Q: The target is the UPF0102 protein AZC_4471 from Azorhizobium caulinodans.

Target sequence: MARPPPPDTPARRRKQAAHARGLAAEDRAAAVLEAQSFRILARRLRTSAGELDLVARRDDLLVFCEVKLRRSLAEAAESLQLRQRRRIIAAAELFLADHPELAPLAMRFDAILLGRDGGAEHLEGAFELEG

Starting minibinder: PTLRDQLDRTAERVAAQARLVASGKYPPDSPQGRRAAGMLSFKTNLYLTLAKQVEAHERRQRRAA

Structure prediction before any mutation:
Amino acid sequence: MARPPPPDTPARRRKQAAHARGLAAEDRAAAVLEAQSFRILARRLRTSAGELDLVARRDDLLVFCEVKLRRSLAEAAESLQLRQRRRIIAAAELFLADHPELAPLAMRFDAILLGRDGGAEHLEGAFELEG
Amino acid sequence: PTLRDQLDRTAERVAAQARLVASGKYPPDSPQGRRAAGMLSFKTNLYLTLAKQVEAHERRQRRAA
């Protein structure tokens, strides 16, 4: 008699929920930085070397912050892979070349780890530039 | 502030970072020493990129005068 409507399949609902959590994660991460008096200068900024999740400034400190969303904080604590770090560094250089007024600032690379379990952790200096 | 001003400020930061590396405060093979050297390398590359931008801009200004 009745056929179930196609738009509410379990797979579709899972995909929509995952997308909403991703958007909310970036908002949560921005709020973490703003609570520490950072101003958000850019979100999901695309460069030819890759995407920067958040760029933020507090006084003379410029922070490039990656947002990692996992099922739990334990999974989110995985260290950034060397390849991803190199992409972020290259994207940061391109950003600073396009914003020379920010080039003299001190800089740091952070990560904000968010778990679906509600956990959040801000890792200041999550990786370092190494010569 | 001009492009030249931003280049000069970046050069001051490179010089300060170079003095930190040269100071011996952190052994080169320590985590802090590697970070200091990495920051010096990044800022130096950025300085060189900005210097090219400034040279191109000032060459245009001389031609236009």

A: Every structure and outcome here is computed, and none has been tested experimentally.

Q: What happens with N45H+Q53F in the binder?

A: The pair is predicted to be strongly deleterious. Both positions lie on the binder's second helix, where N45 grazes target E93 and Q53 hydrogen-bonds to the backbone of target A97. Phenylalanine cannot make that bond, but the variant has no reliably modelled binding mode, and neither replacement can be singled out. The start remains the incumbent.

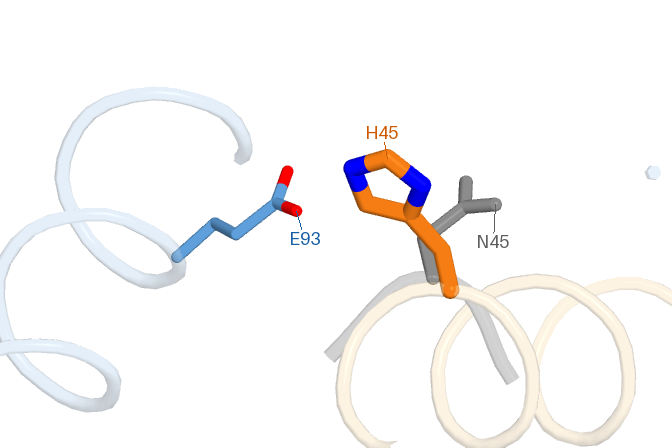
N45H near target E93, overlaid on the starting pose, with the old side chain gray, the new one orange and target residues blue. Only one of the repeated predictions is pictured each time, with dashes for its possible hydrogen bonds; some don't hold up in repeat predictions, and the text doesn't count them.

Q: How about T49R+Q53L?

A: This is also predicted to be strongly deleterious, with no dependable placement on the target. Binder T49 sits lightly against target E93 and A97. Arginine could in principle pair with the glutamate, but it needs much more room, while leucine at 53 gives up the backbone hydrogen bond. Either might contribute.

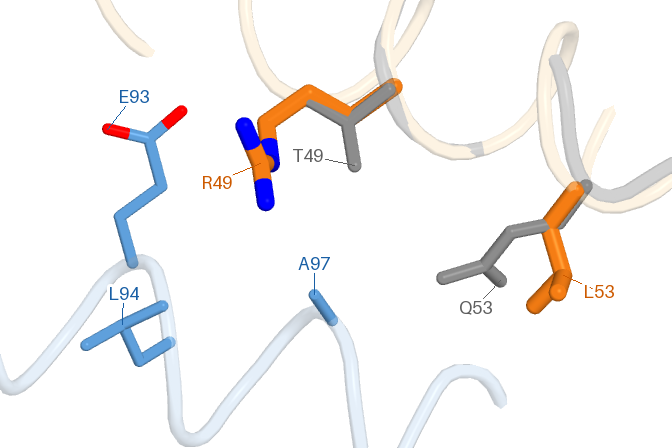
T49R+Q53L overlaid on the starting pose, beside target E93, L94 and A97.

Q: What does K43F do on its own?

A: It is predicted to be highly deleterious. From the second helix, binder K43 donates hydrogen bonds to the backbone of target A103 and L105 and rests against M107. Phenylalanine offers backbone carbonyls no donor and puts a rigid ring in place of a flexible chain, which may be why no convincing complex emerges.

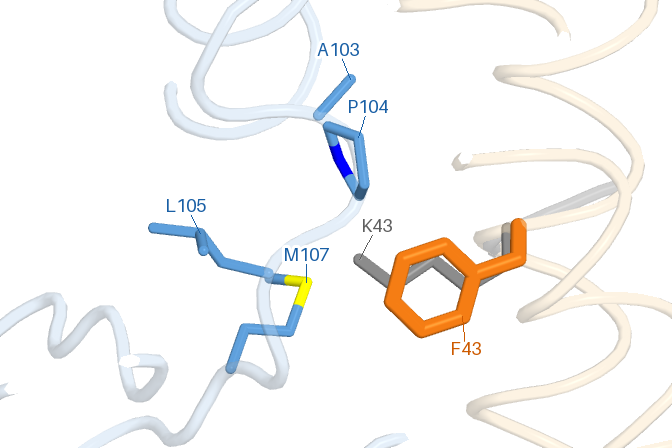
K43F overlaid on the starting pose, with target A103, P104, L105 and M107.

Q: And L46R+Q53E?

A: The prediction is strongly deleterious. Binder L46, also on the second helix, lies against the nonpolar target residues L96 and A103, where arginine's charge would probably be costly to bury. The variant's placement is uncertain, and this round cannot separate that effect from Q53E.

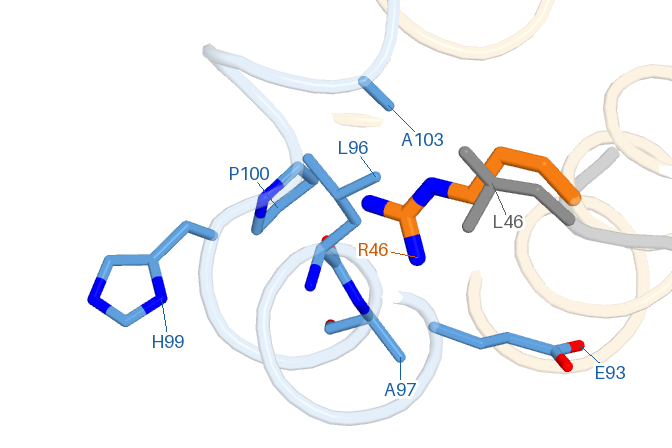
L46R overlaid on the starting pose, among target E93, L96, A97, P100 and A103.

Q: What about L46Y?

A: Tyrosine is predicted to be severely deleterious there. It keeps much of leucine's nonpolar character but adds length and a hydroxyl. The space beside target L96 and A103 may be too tight for it, although there is no trustworthy pose to confirm that.

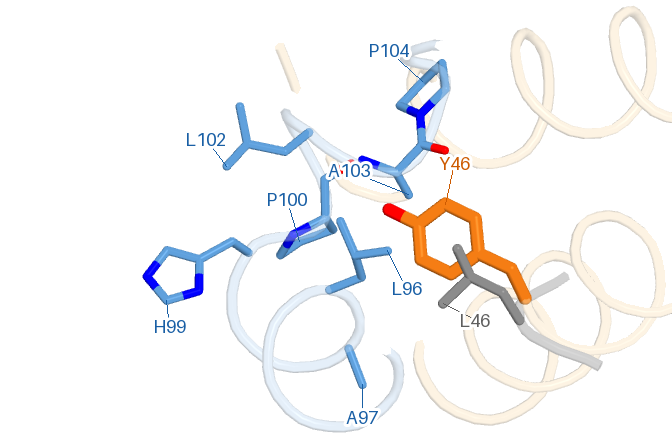
L46Y overlaid on the starting pose, near target L96, A97, H99, P100 and A103.

Q: How does R34Y+L46K fare?

A: It is predicted to be strongly deleterious, and the binder finds no clear position. Binder R34, on the second helix, only brushes target L129, E130 and G131 in the incumbent. Lysine at 46 would again bring charge to a nonpolar patch, a plausible cause, though R34Y may contribute too.

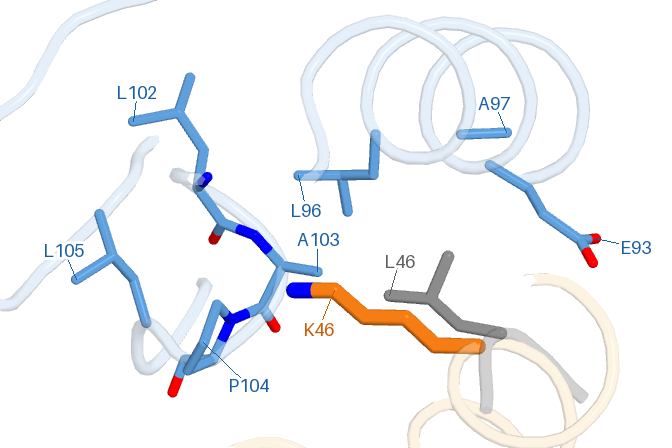
L46K overlaid on the starting pose, near target E93, L96, A97 and A103.

Q: What comes of Q6M+R34H?

A: This pair is predicted to be deleterious, though less so than the earlier variants. Binder Q6, on the first helix, lies against target P100 and E101. Methionine is similar in length but lacks the polar amide, and histidine shortens the reach of position 34. Without a reliable pose, the contacts do not explain the result.

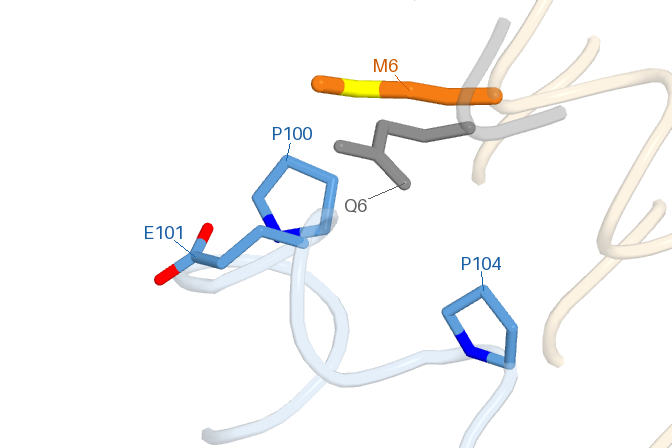
Q6M overlaid on the starting pose, with target P100, E101 and P104.

Q: And L46V+Q53Y?

A: A strongly deleterious effect is predicted, with the complex left unresolved. Valine shortens the side chain facing target L96 and A103, while tyrosine puts a large ring where glutamine bonds to target A97. This round alone cannot say which matters.

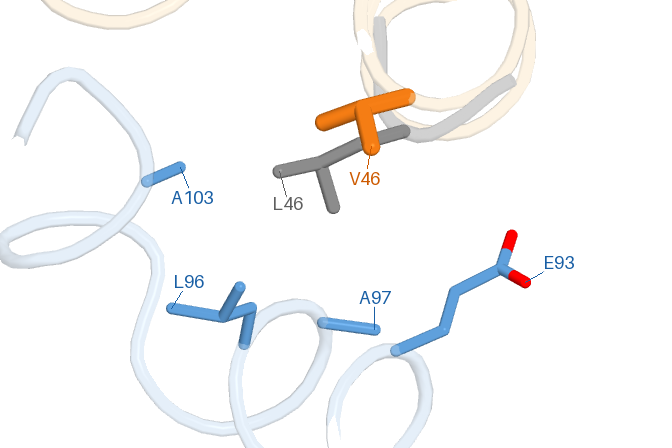
L46V overlaid on the starting pose, with target E93, L96, A97 and A103.

Q: What about R35Q+L46V?

A: This combination is predicted to be beneficial and becomes the incumbent. Binder V46 keeps leucine's contacts with target L96 and A103. On the same helix, position 35 exchanges a salt bridge with target E128 for a hydrogen bond to the backbone of L129.

Elsewhere, binder R13 gains a hydrogen bond to the backbone of target P104, binder N45 gains one to target E93, and binder F42 trades target L129 for F109. Binder Q6 and M39 lose touch with target P100 and M107, respectively. Neither replacement earns the credit alone, but valine is evidently acceptable here, which casts suspicion on Q53Y in the previous round.

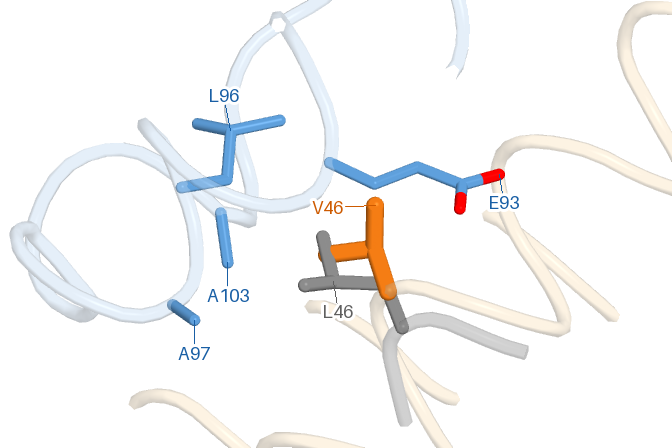
L46V with target E93, L96, A97 and A103.

Q: On that background, what does M39L+A56E do?

A: It is predicted to be strongly deleterious, leaving no credible pose. Both sites are on the binder's second helix: M39 leans on target L129, while A56 has no lasting target contact. Branched leucine may fit less well than flexible methionine, but an effect of the added charge at 56 cannot be excluded.

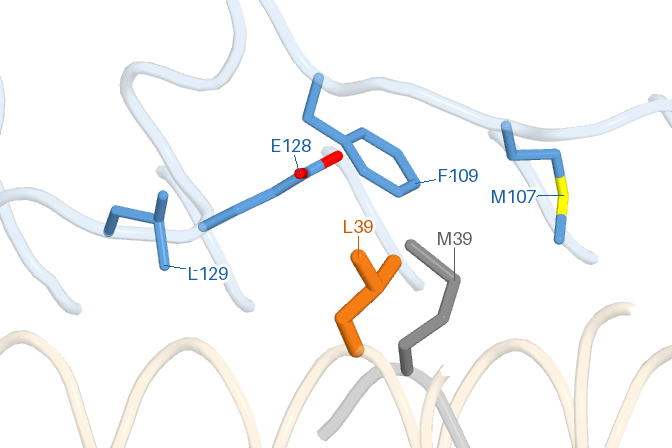
M39L with target M107, F109, E128 and L129.

Q: What about Q53E alone?

A: It is predicted to be beneficial and is carried forward with R35Q+L46V. Binder Q53's hydrogen bond to the backbone of target A97 disappears, and glutamate only skims that residue, so the contacts do not explain the gain. The bond is apparently dispensable in this design, and L46R looks the likelier problem in the earlier L46R+Q53E pair.

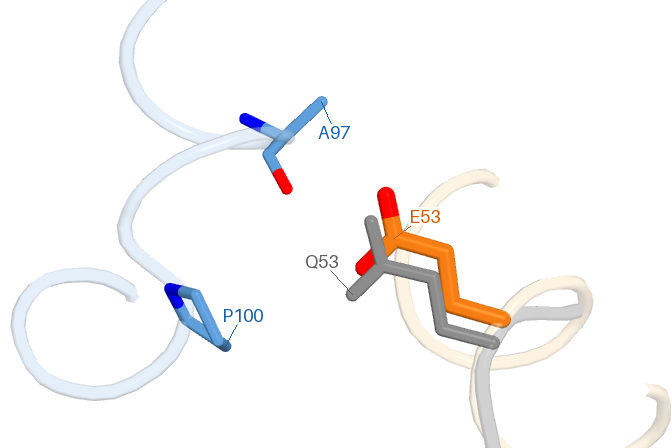
Q53E with target A97 and P100.

Q: How does R34E+A37E turn out?

A: The predicted effect is highly deleterious, with no settled binding mode. In the incumbent, binder R34 now forms a salt bridge with target E128, while A37, a helical turn away, makes no steady contact. The replacements remove that bridge and put two negative charges near an acidic target loop. Repulsion is a reasonable inference, though their separate shares are unknown.

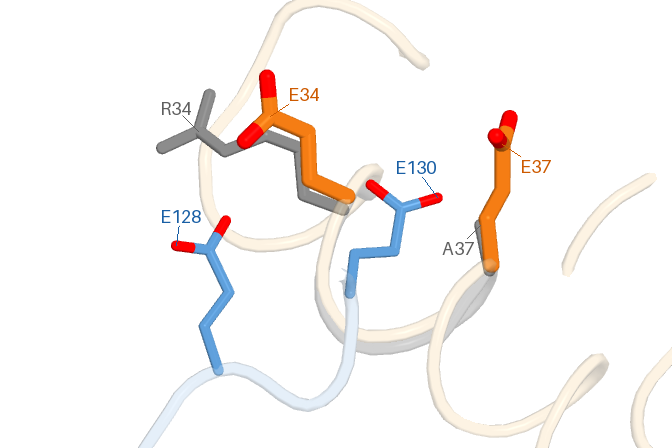
R34E+A37E overlaid on the incumbent's pose, with target E128 and E130.

Q: And T10F?

A: It is predicted to be strongly deleterious. Binder T10, on the first helix, scarcely reaches target A103 and P104, whereas phenylalanine presses against both. Binder V46 also gains contact with target E93, and binder L50 with target A97 and P100. However, binder Q6, R13 and N45 lose their packing against target P104, A106 and E93, respectively. The ring may alter how the helices sit, so filling a gap need not improve the whole interface.

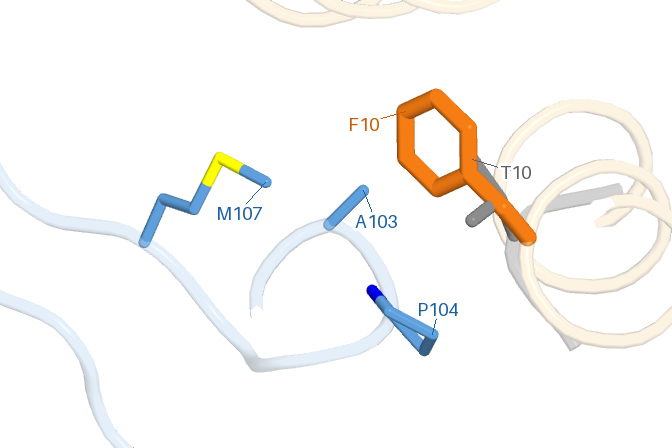
T10F with target A103, P104 and M107.

Q: What happens with F42Q?

A: Glutamine is predicted to be severely deleterious. From the middle of the second helix, binder F42 nestles among target I89, A92, E93, L96, M107 and F109, a mostly hydrophobic pocket between helix and strand. A smaller, polar side chain would probably fill it poorly, and no reliable complex is modelled.

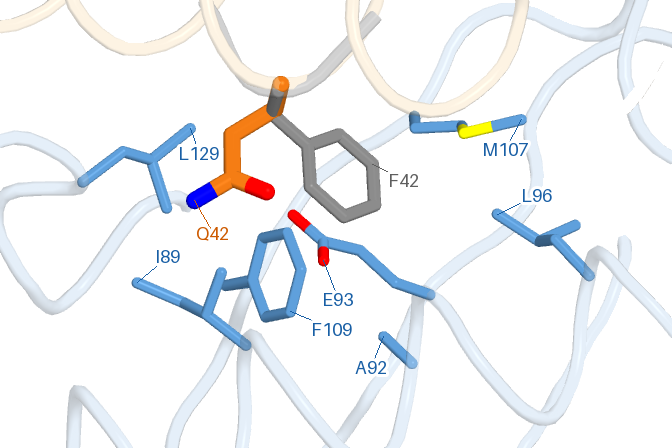
F42Q overlaid on the incumbent's pose, among target I89, A92, L96, M107 and F109.

Q: And F42M?

A: That too is predicted to be strongly deleterious. Methionine retains target I89, E93, M107 and F109 but loses A92 and L96, and the binder shifts. Its L3, Q6 and R9 come away from target P100, E101 and P104, its Y26 and Q32 meet target L129, and its R34 approaches the like charge of target R86. Hydrophobicity alone seems insufficient; the ring's size and shape probably matter too.

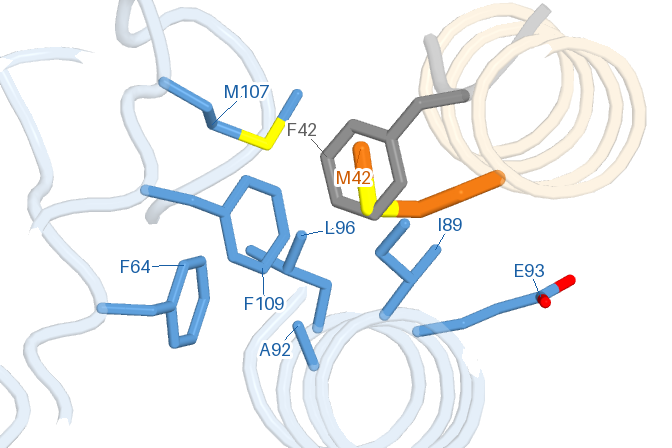
F42M among target F64, I89, A92, E93, L96, M107 and F109.

Q: What does Q35Y+N45R do?

A: The pair is predicted to be beneficial, and both replacements join the incumbent. By now binder Q35 only brushes target F127, E128 and L129. Tyrosine lies against target G125 and L129 and hydrogen-bonds to the backbone of F109, a role suited to a ring with a polar tip. Binder R45 keeps the packing against target E93 and turns a hydrogen bond into a salt bridge, while binder M39 regains target M107. Either replacement, or both, could account for the gain.

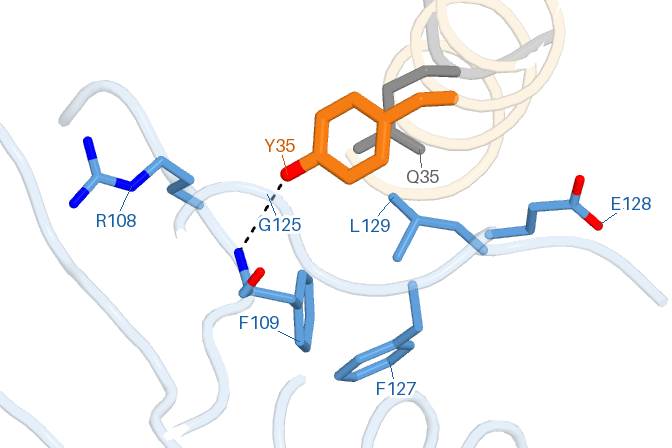
Q35Y with target R108, F109, G125, F127, E128 and L129.

Q: How about K43T?

A: It is predicted to be highly deleterious. Binder K43 has only slight contact with target A106 and M107 in this incumbent, and threonine has none that persists. So small a change in contacts does not explain so large an effect, though lysine's length or charge may matter.

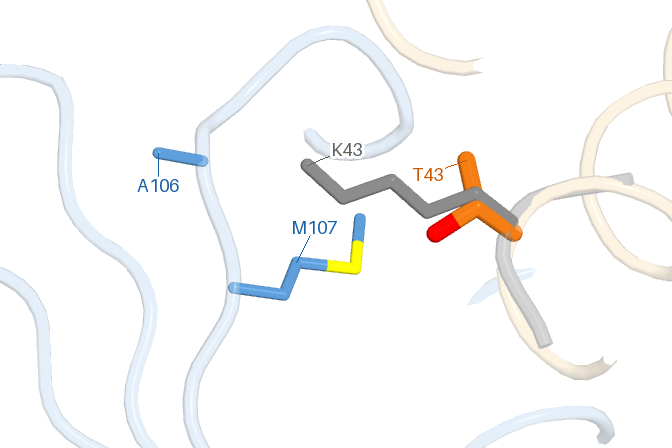
K43T with target A106 and M107.

Q: And Q6P+K43R?

A: Together they are predicted to be strongly deleterious. Binder R43 hydrogen-bonds to the backbone of target A103 and L105, as lysine does in the start. Position 6 keeps target E101 and swaps P104 for P100, which binder L50 also reaches. Meanwhile, binder R13 loses target A106, and binder V46 loses target A103. Proline lacks a backbone amide hydrogen and may distort the first helix, but arginine is not tested separately.

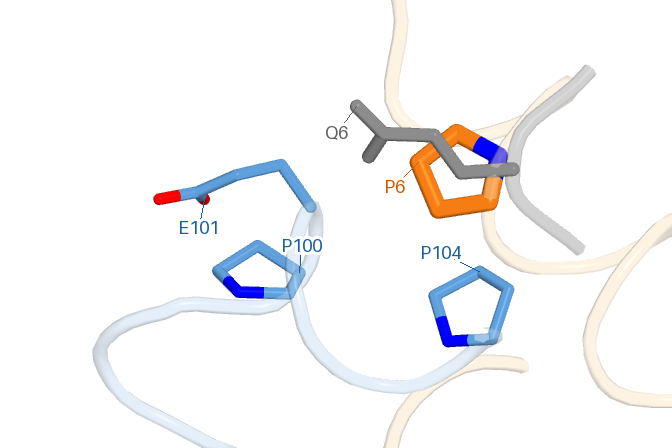
Q6P with target P100, E101 and P104.

Q: What about M39R+F42Y?

A: The prediction is strongly deleterious, without a dependable pose. Binder M39 covers target M107, F109 and L129, adjoining the pocket that holds binder F42. The replacements bring a charge and a hydroxyl to this largely nonpolar surface, and either could be costly to bury.

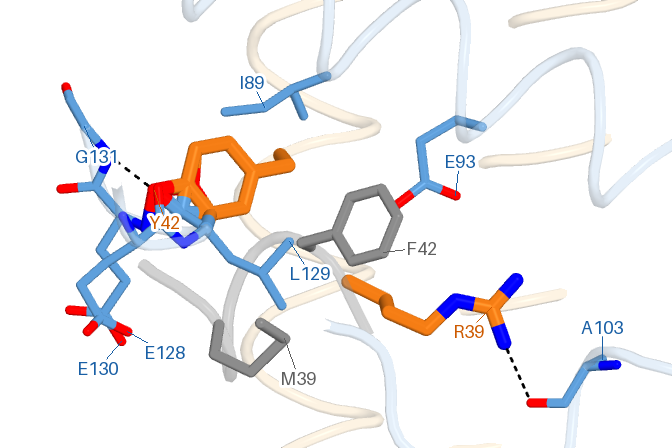
M39R+F42Y with target I89, E93, A103, E128, L129 and E130.

Q: Which design is best overall?

A: It is the incumbent carrying R35Y+N45R+L46V+Q53E, a set predicted to be strongly beneficial relative to the start.

Final sequence: PTLRDQLDRTAERVAAQARLVASGKYPPDSPQGRYAAGMLSFKTRVYLTLAKEVEAHERRQRRAA

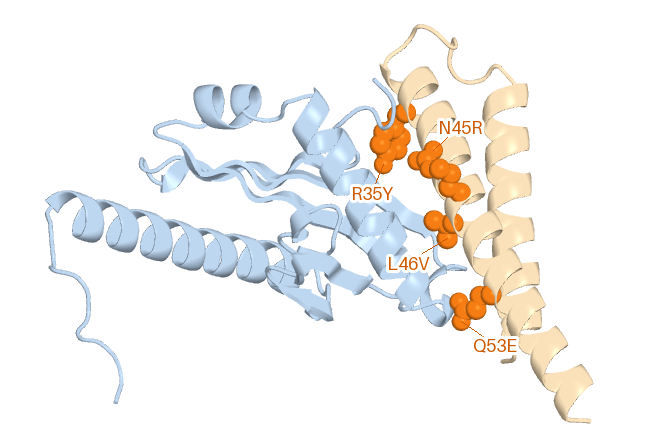
The final complex, with the target pale blue, the binder pale orange and side chains that differ from the start as orange spheres.

Q: What does this target want from a binder?

A: The predictions favor a closely fitted hydrophobic center on the binder's second helix: phenylalanine at 42 in the pocket lined by target I89, A92, L96, M107 and F109, methionine beside it at 39, and a modest aliphatic residue such as valine at 46. Around that center, they favor tyrosine at 35 reaching the backbone of target F109, and arginines at 34 and 45 pairing with target E128 and E93, although the evidence for these and for position 39 comes from paired replacements.

Lysine at 43 and glutamate at 53 are preferred for reasons the contacts leave open. On the first helix, binder L3, Q6, R9 and R13 cover the target stretch from P100 to A106.

The predictions argue against large rings at 10, 43 and 46 and against giving up the ring at 42. Less directly, they disfavor charge at 39 or 46, acidic residues facing target E128, bulky or nonpolar residues at 53, and proline within the first helix.